Biochemist: The target is a dirigent protein from Salvia: MVLCNGSSLNKKATFRVYLQEILSGPNATLYEVARANITSVSPTNFGQFLVGDDFVTTTPDPNSMRLGRTQGFVAFSDLDELAIALTFTFIFTDGPYRGSSLTIAGRKLVLGKNQEIPIIGGTGGFRLAQGYTISNLVASTPISVTFMYDFFVV

The starting design is an 80-residue minibinder: DDEDKVEYLLKIFFKSAVRDIKRKGEKVNEDNIVKKILKFVESNKEEKKLIKRLIKEKGGKYKNIRDLIYDFVKQFLVFN

Backbone model:
Amino acid sequence: MVLCNGSSLNKKATFRVYLQEILSGPNATLYEVARANITSVSPTNFGQFLVGDDFVTTTPDPNSMRLGRTQGFVAFSDLDELAIALTFTFIFTDGPYRGSSLTIAGRKLVLGKNQEIPIIGGTGGFRLAQGYTISNLVASTPISVTFMYDFFVV
Amino acid sequence: DDEDKVEYLLKIFFKSAVRDIKRKGEKVNEDNIVKKILKFVESNKEEKKLIKRLIKEKGGKYKNIRDLIYDFVKQFLVFN
């Protein structure tokens, strides 16, 4: 029997998942819910607010094993650059982290490489989680986009 | 890669352009959409650089930014 003397139950983990987002068509996963008066003439899309319920896979292939869902919202929030403020919860329904979630919140340049987004918490096996993610766009089709998310959980 | 990034960028502008055209009661067609997207691209220094880099990588497939935008808009209209 191992005695736990710490107050923290953080699970350290490093892993990669793929976020699959469908932007148009009957199966769209991301929907605009608000916009500012200037959004339609803003080259940075400023003021557009969207809500999403994307799915998470083990590989870039959207037909690969589904690990869960990513739910949350984004806002184009930079007047000068094409950038979003986001809050996403990765809810794991399958795989090694099934029953847990991780929430990230931060800023991302839409087309930027290696975008760092902090982990602000988690549930289940990831209770009290901290750390960061690295986000990269890895694929696009006319109706969809795939992002790679590297998680560094401490 | 650059092509995936350009396609994603242009999808964002495409959706905004179509919505603006419809709101104003204008005709939704390739020419009107391309015109609005080109305006956004010309206003975004880093995005313009990205598109120019893709044109160079494609070795003569596109004559200029406008030509590239037309190609992507045609594809988006098929699927949307």
């Amino acid at each position: 029997m191992v005695l736990c003397n710490g107050s923290s139950l953080n699970k350290k983990a490093t892993f990669r998942v793929y976020l699959q987002e469908i932007l148009s068509g009957p199966n769209a996963t991301l929907y605009e819910v608000a916009r500012a008066n200037i959004t339609s003439v803003s080259p940075t899309n400023f003021g557009q607010f969207l809500v999403g319920d994307d799915f998470v896979t083990t590989t870039p292939d959207p037909n690969s094993m589904r690990l869960g869902r990513t739910q949350g919202f984004v806002a184009f929030s930079d007047l000068d650059e094409l950038a979003i403020a986001l809050t996403f919860t990765f809810i794991f329904t399958d795989g090694p982290y099934r029953g847990s979630s991780l929430t990230i919140a931060g800023r991302k340049l839409v087309l930027g490489k290696n975008q760092e987004i902090p982990i602000i918490g988690g549930t289940g096996g990831f209770r009290l989680a901290q750390g960061y993610t690295i986000s990269n766009l890895v694929a696009s089709t006319p109706i969809s986009v795939t992002f790679m998310y590297d998680f560094f959980v401490v | 890669d650059d092509e995936d990034k350009v396609e994603y960028l242009l999808k964002i502008f495409f959706k905004s352009a179509v919505r603006d055209i419809k709101r104003k009661g204008e005709k939704v067609n390739e020419d009107n959409i391309v015109k609005k997207i080109l305006k956004f691209v010309e206003s975004n220094k880093e995005e313009k650089k990205l598109i120019k880099r893709l044109i160079k990588e494609k070795g003569g497939k596109y004559k200029n930014i406008r030509d590239l935008i037309y190609d992507f808009v045609k594809q988006f209209l098929v699927f949307n």

How does it sit?

Structural biologist: Every structure and outcome here is computed; no binder has been made or measured. The binder's first helix supplies most contacts. Its Y8 lies against target L23, V110, L137, V145 and F147, while its D4, E7 and K11 hydrogen-bond to target S140. Binder F40, in helix 2, meets target V41 and P43, and helix 4 rests on target P142.

Biochemist: Is K to V at binder position 5, with F to M at 79, harmful or helpful?

Structural biologist: Very harmful, by prediction. Originally K5 grazes target L111, K113 and L137, and F79 rests on target P142. The mutant has no reliable placement, and neither edit can be singled out.

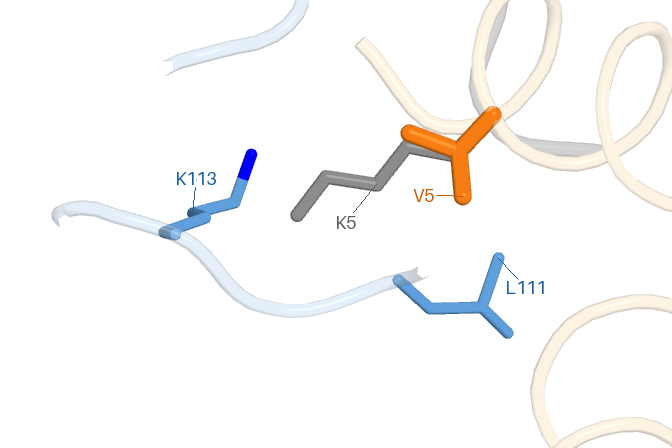
K to V at position 5 near target L111 and K113, with the old side chain gray, the new orange and target residues blue. The close-ups each come from a single predicted structure, whose polar contacts are dashed; some don't hold up in repeat predictions, and the text doesn't count them.

Biochemist: Does D to E at position 4 improve binding?

Structural biologist: No, a large predicted regression. D4 hydrogen-bonds to the backbone of target S140. A longer acid may fit poorly, but the mutant's position is too uncertain to tell.

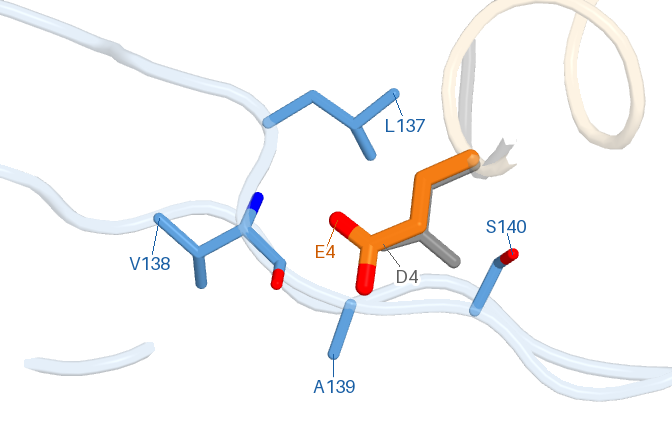
D to E at position 4, with target L137 through S140.

Biochemist: How would E to H at position 7 change engagement?

Structural biologist: It greatly weakens predicted engagement. Glutamate hydrogen-bonds to target S140 and contacts T141; histidine only brushes S140, which probably explains the loss.

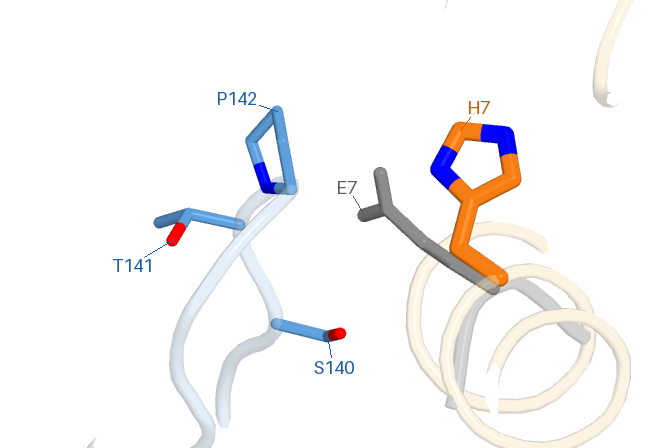
E to H at position 7, with target S140, T141 and P142.

Biochemist: Would swapping in F to Q at position 76 improve our hit?

Structural biologist: No, a predicted setback. Binder F76 trades packing on target P142 for a hydrogen bond to its backbone, and binder E7 loses its bond to target S140. Proline's nonpolar ring may prefer an aromatic partner.

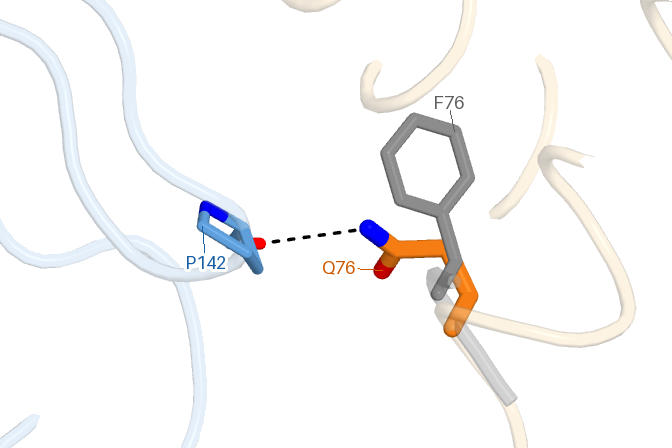
F to Q at position 76, with target P142.

Biochemist: Does F to I at position 79 hurt or help?

Structural biologist: It is predicted to hurt. Isoleucine still meets target P142, but binder F76 loses that contact, and binder D4 and E7 lose contacts with target S140. The branched side chain may shift the binder's seating.

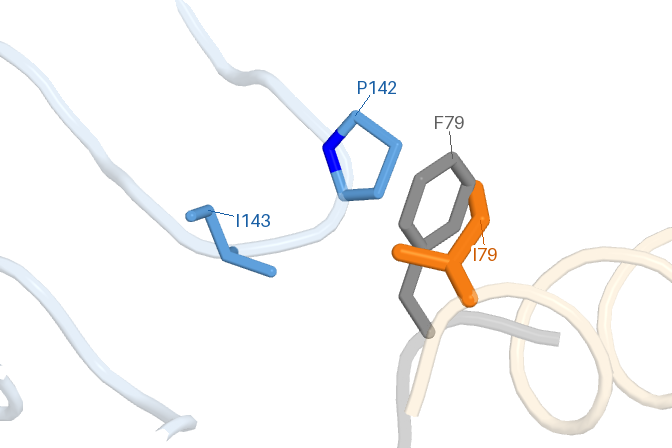
F to I at position 79, with target P142 and I143.

Biochemist: Is K to P at position 11, with R to Y at 23, an improvement?

Structural biologist: No, a severe predicted regression, with no dependable pose. K11 normally hydrogen-bonds to target S140, T141 and S144, and R23 to target S40. Proline cannot replace lysine's bonds and may distort helix 1, though the two edits' effects are inseparable.

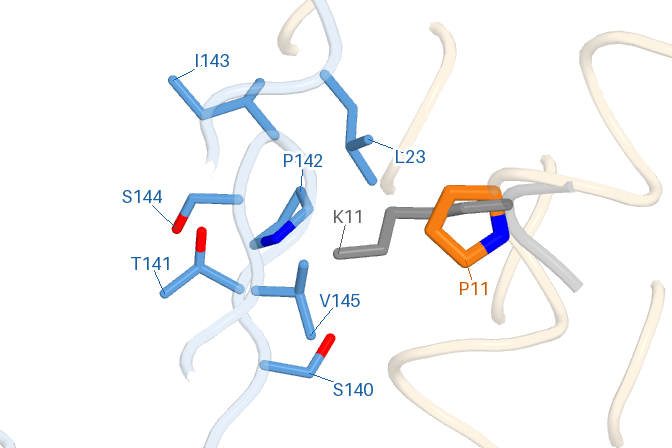
K to P at position 11, overlaid on the earlier design's pose, with target L23 and S140 through V145.

Biochemist: What would E to Y at position 47 do to engagement?

Structural biologist: It strengthens predicted engagement, so this mutant replaces the start as the best design so far. Glutamate, in helix 3, only skims target L82 and L111. Tyrosine lies against target P43 and hydrogen-bonds to its backbone, apparently outweighing the contacts binder S43 and N44 lose there.

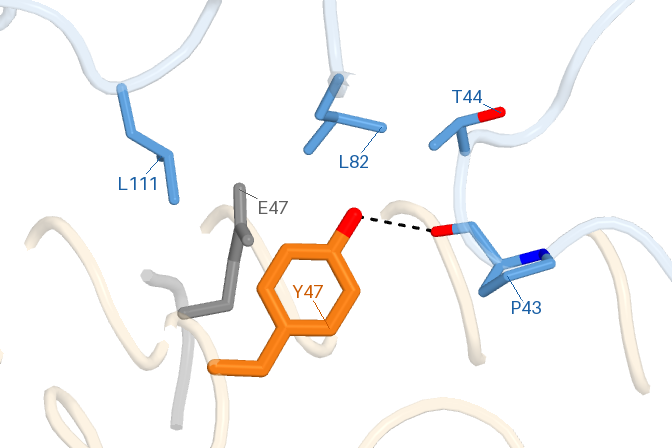
E to Y at position 47, with target P43, T44, L82 and L111.

Biochemist: Would adding K to R at position 5 improve our hit?

Structural biologist: No, a lateral change in the predictions, so lysine stays. Arginine turns a glancing contact into a hydrogen bond to target L111's backbone, but approaching the positive target K113 may cancel the benefit.

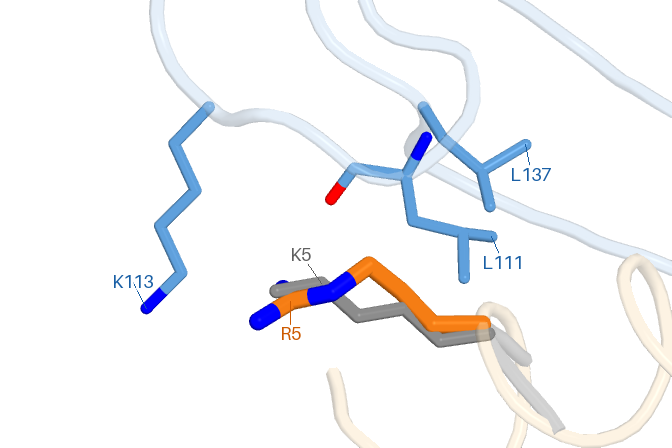
K to R at position 5, with target L111, K113 and L137.

Biochemist: Is Y to L at position 47 harmful or helpful?

Structural biologist: Very harmful, as modelled. Leucine gives up the packing and hydrogen bond at target P43 and merely grazes target L111. It lacks a hydroxyl, and probably the reach too.

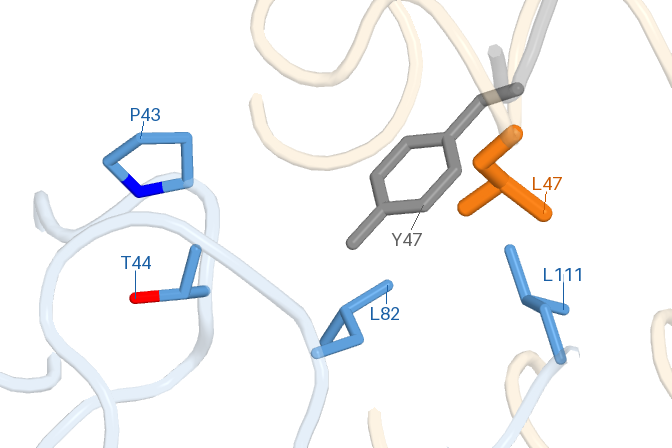
Y to L at position 47, with target P43, T44, L82 and L111.

Biochemist: Does S to N at position 16 improve binding?

Structural biologist: Yes, a predicted improvement, carried forward with Y47. In the best design so far, serine makes only faint contacts. Asparagine hydrogen-bonds to target R35, N45 and the T39 backbone, and rests on target S40. Its longer side chain both donates and accepts hydrogen bonds, which likely suits this polar patch.

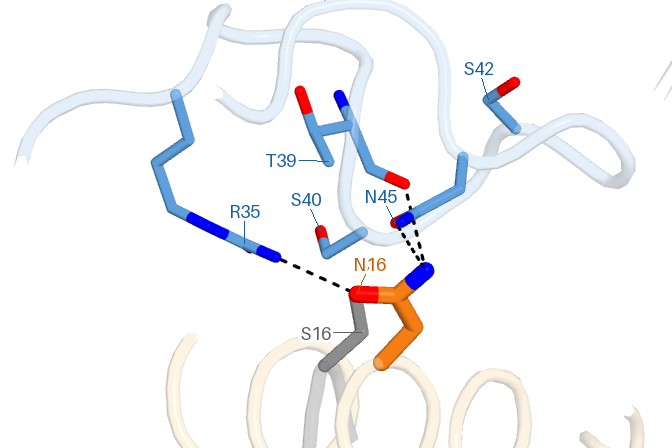
S to N at position 16, with target R35, T39, S40 and N45.

Biochemist: How would D to Y at position 20 change engagement?

Structural biologist: It weakens computed engagement. Tyrosine keeps aspartate's contact with target V41 and adds S40, but binder I12 leaves target L82, and binder R23 loses its bond to target N37's backbone. The bulk may unsettle neighbors.

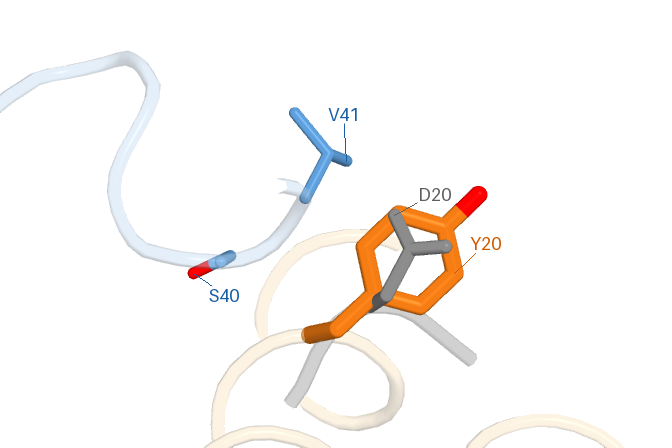
D to Y at position 20, with target S40 and V41.

Biochemist: Would N to K at position 16, with Y to M at 47, improve our hit?

Structural biologist: No, a predicted setback. Lysine still bonds to target T39 and N45 and adds S42, but loses R35. Methionine leaves target P43 for L82. Either edit could be responsible.

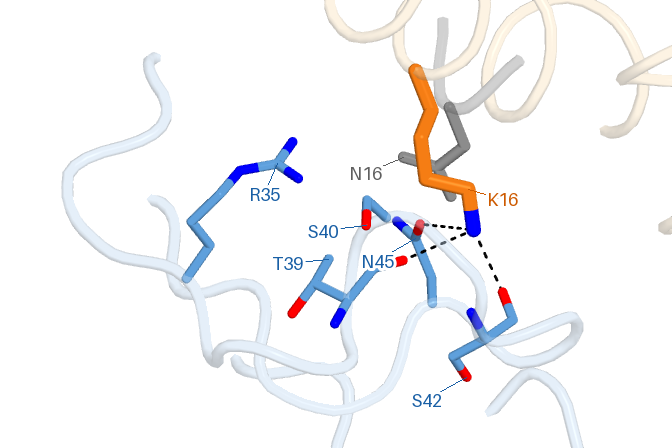
N to K at position 16, with target R35, T39, S42 and N45.

Biochemist: Is L to M at position 9, with R to E at 23, harmful or helpful?

Structural biologist: Neither; the prediction is roughly neutral, and the pair is not kept. Methionine contacts target L111 as leucine does. Glutamate loses arginine's bond to target N37, perhaps offset by bonds regained at target S140 and L23.

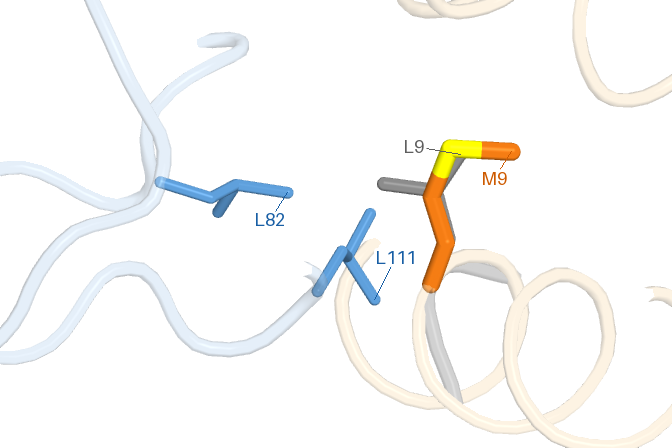
L to M at position 9, with target L82 and L111.

Biochemist: Is F to Y at position 40 an improvement?

Structural biologist: No, a predicted regression. The ring still covers target V41, S42 and P43 and gains a bond to target S40's backbone. Binder K5 and I12 lose contacts while others gain some, so the cause is unclear.

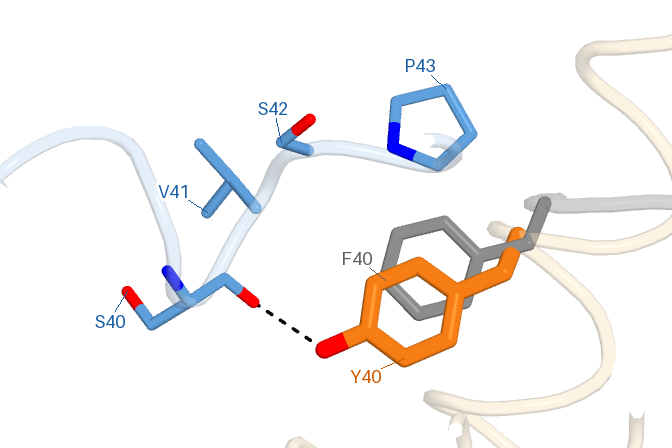
F to Y at position 40, with target S40 through P43.

Biochemist: How would D to E at position 4 change engagement in the current design?

Structural biologist: It weakens predicted engagement. Glutamate lies along target L137, A139 and S140 but lacks aspartate's bond to the S140 backbone. Both mutants with this edit suggest the shorter acid fits better.

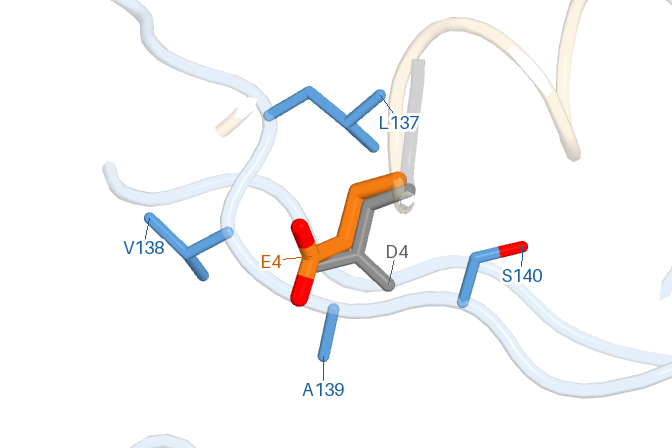
D to E at position 4, with target L137 through S140.

Biochemist: Would D to G at position 1, with N to I at 44, improve our hit?

Structural biologist: Yes, a predicted improvement, and both are kept. Position 1 has no lasting target contact either way. At loop position 44, asparagine only brushes target D80, whereas isoleucine settles against target P43. That nonpolar contact is a plausible reason, but neither edit is examined alone.

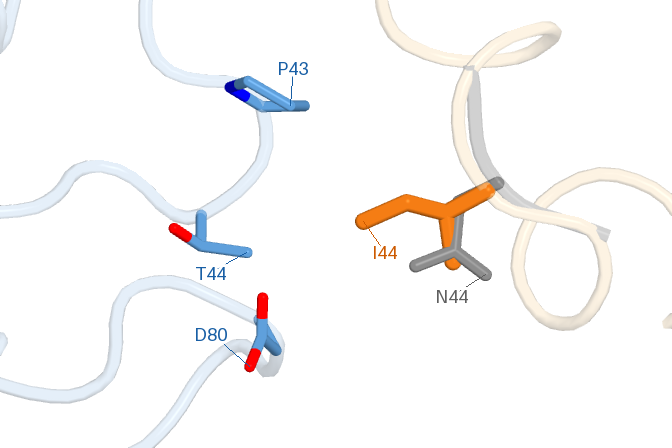
N to I at position 44, with target P43, T44 and D80.

Biochemist: Does Y to F at position 47 hurt or help?

Structural biologist: It is predicted to hurt. Phenylalanine keeps the packing on target P43 and adds L82, but cannot bond to the P43 backbone; binder Y8 also loses target F147. The hydroxyl appears to matter.

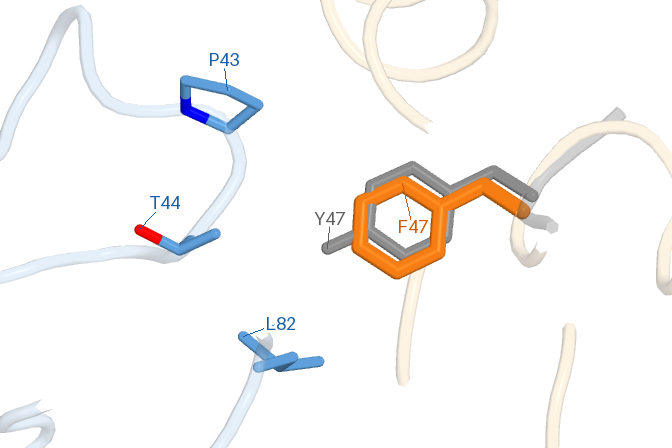
Y to F at position 47, with target P43, T44 and L82.

Biochemist: Which design is best overall?

Structural biologist: The one combining D to G at position 1, S to N at 16, N to I at 44 and E to Y at 47. It is predicted to bind far better than the start, with a confidently modelled interface.

Its sequence is: GDEDKVEYLLKIFFKNAVRDIKRKGEKVNEDNIVKKILKFVESIKEYKKLIKRLIKEKGGKYKNIRDLIYDFVKQFLVFN

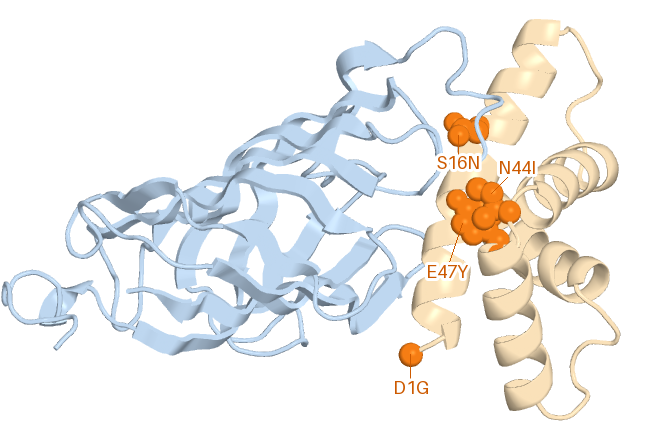
The final complex, with the target pale blue, the binder pale orange and side chains that differ from the start as orange spheres.

Biochemist: What does this target want from a binder?

Structural biologist: The predictions favor a first helix with short, acidic D4 and with E7 and K11 around target S140, plus an amide at 16 bridging target R35, T39 and N45. Binder Y8 and I12 cover nonpolar target surface, though neither is varied.

Around target P43, they favor phenylalanine at 40, tyrosine with both ring and hydroxyl at 47, and possibly isoleucine at 44. Near target P142, they favor keeping binder F76 and F79.

They argue against lengthening the acid at 4, histidine at 7, tyrosine at 20 or 40, and probably proline within helix 1. An extra hydrogen bond alone is no guarantee, as positions 5 and 40 show, so each gain must be weighed against nearby charges and contacts lost elsewhere.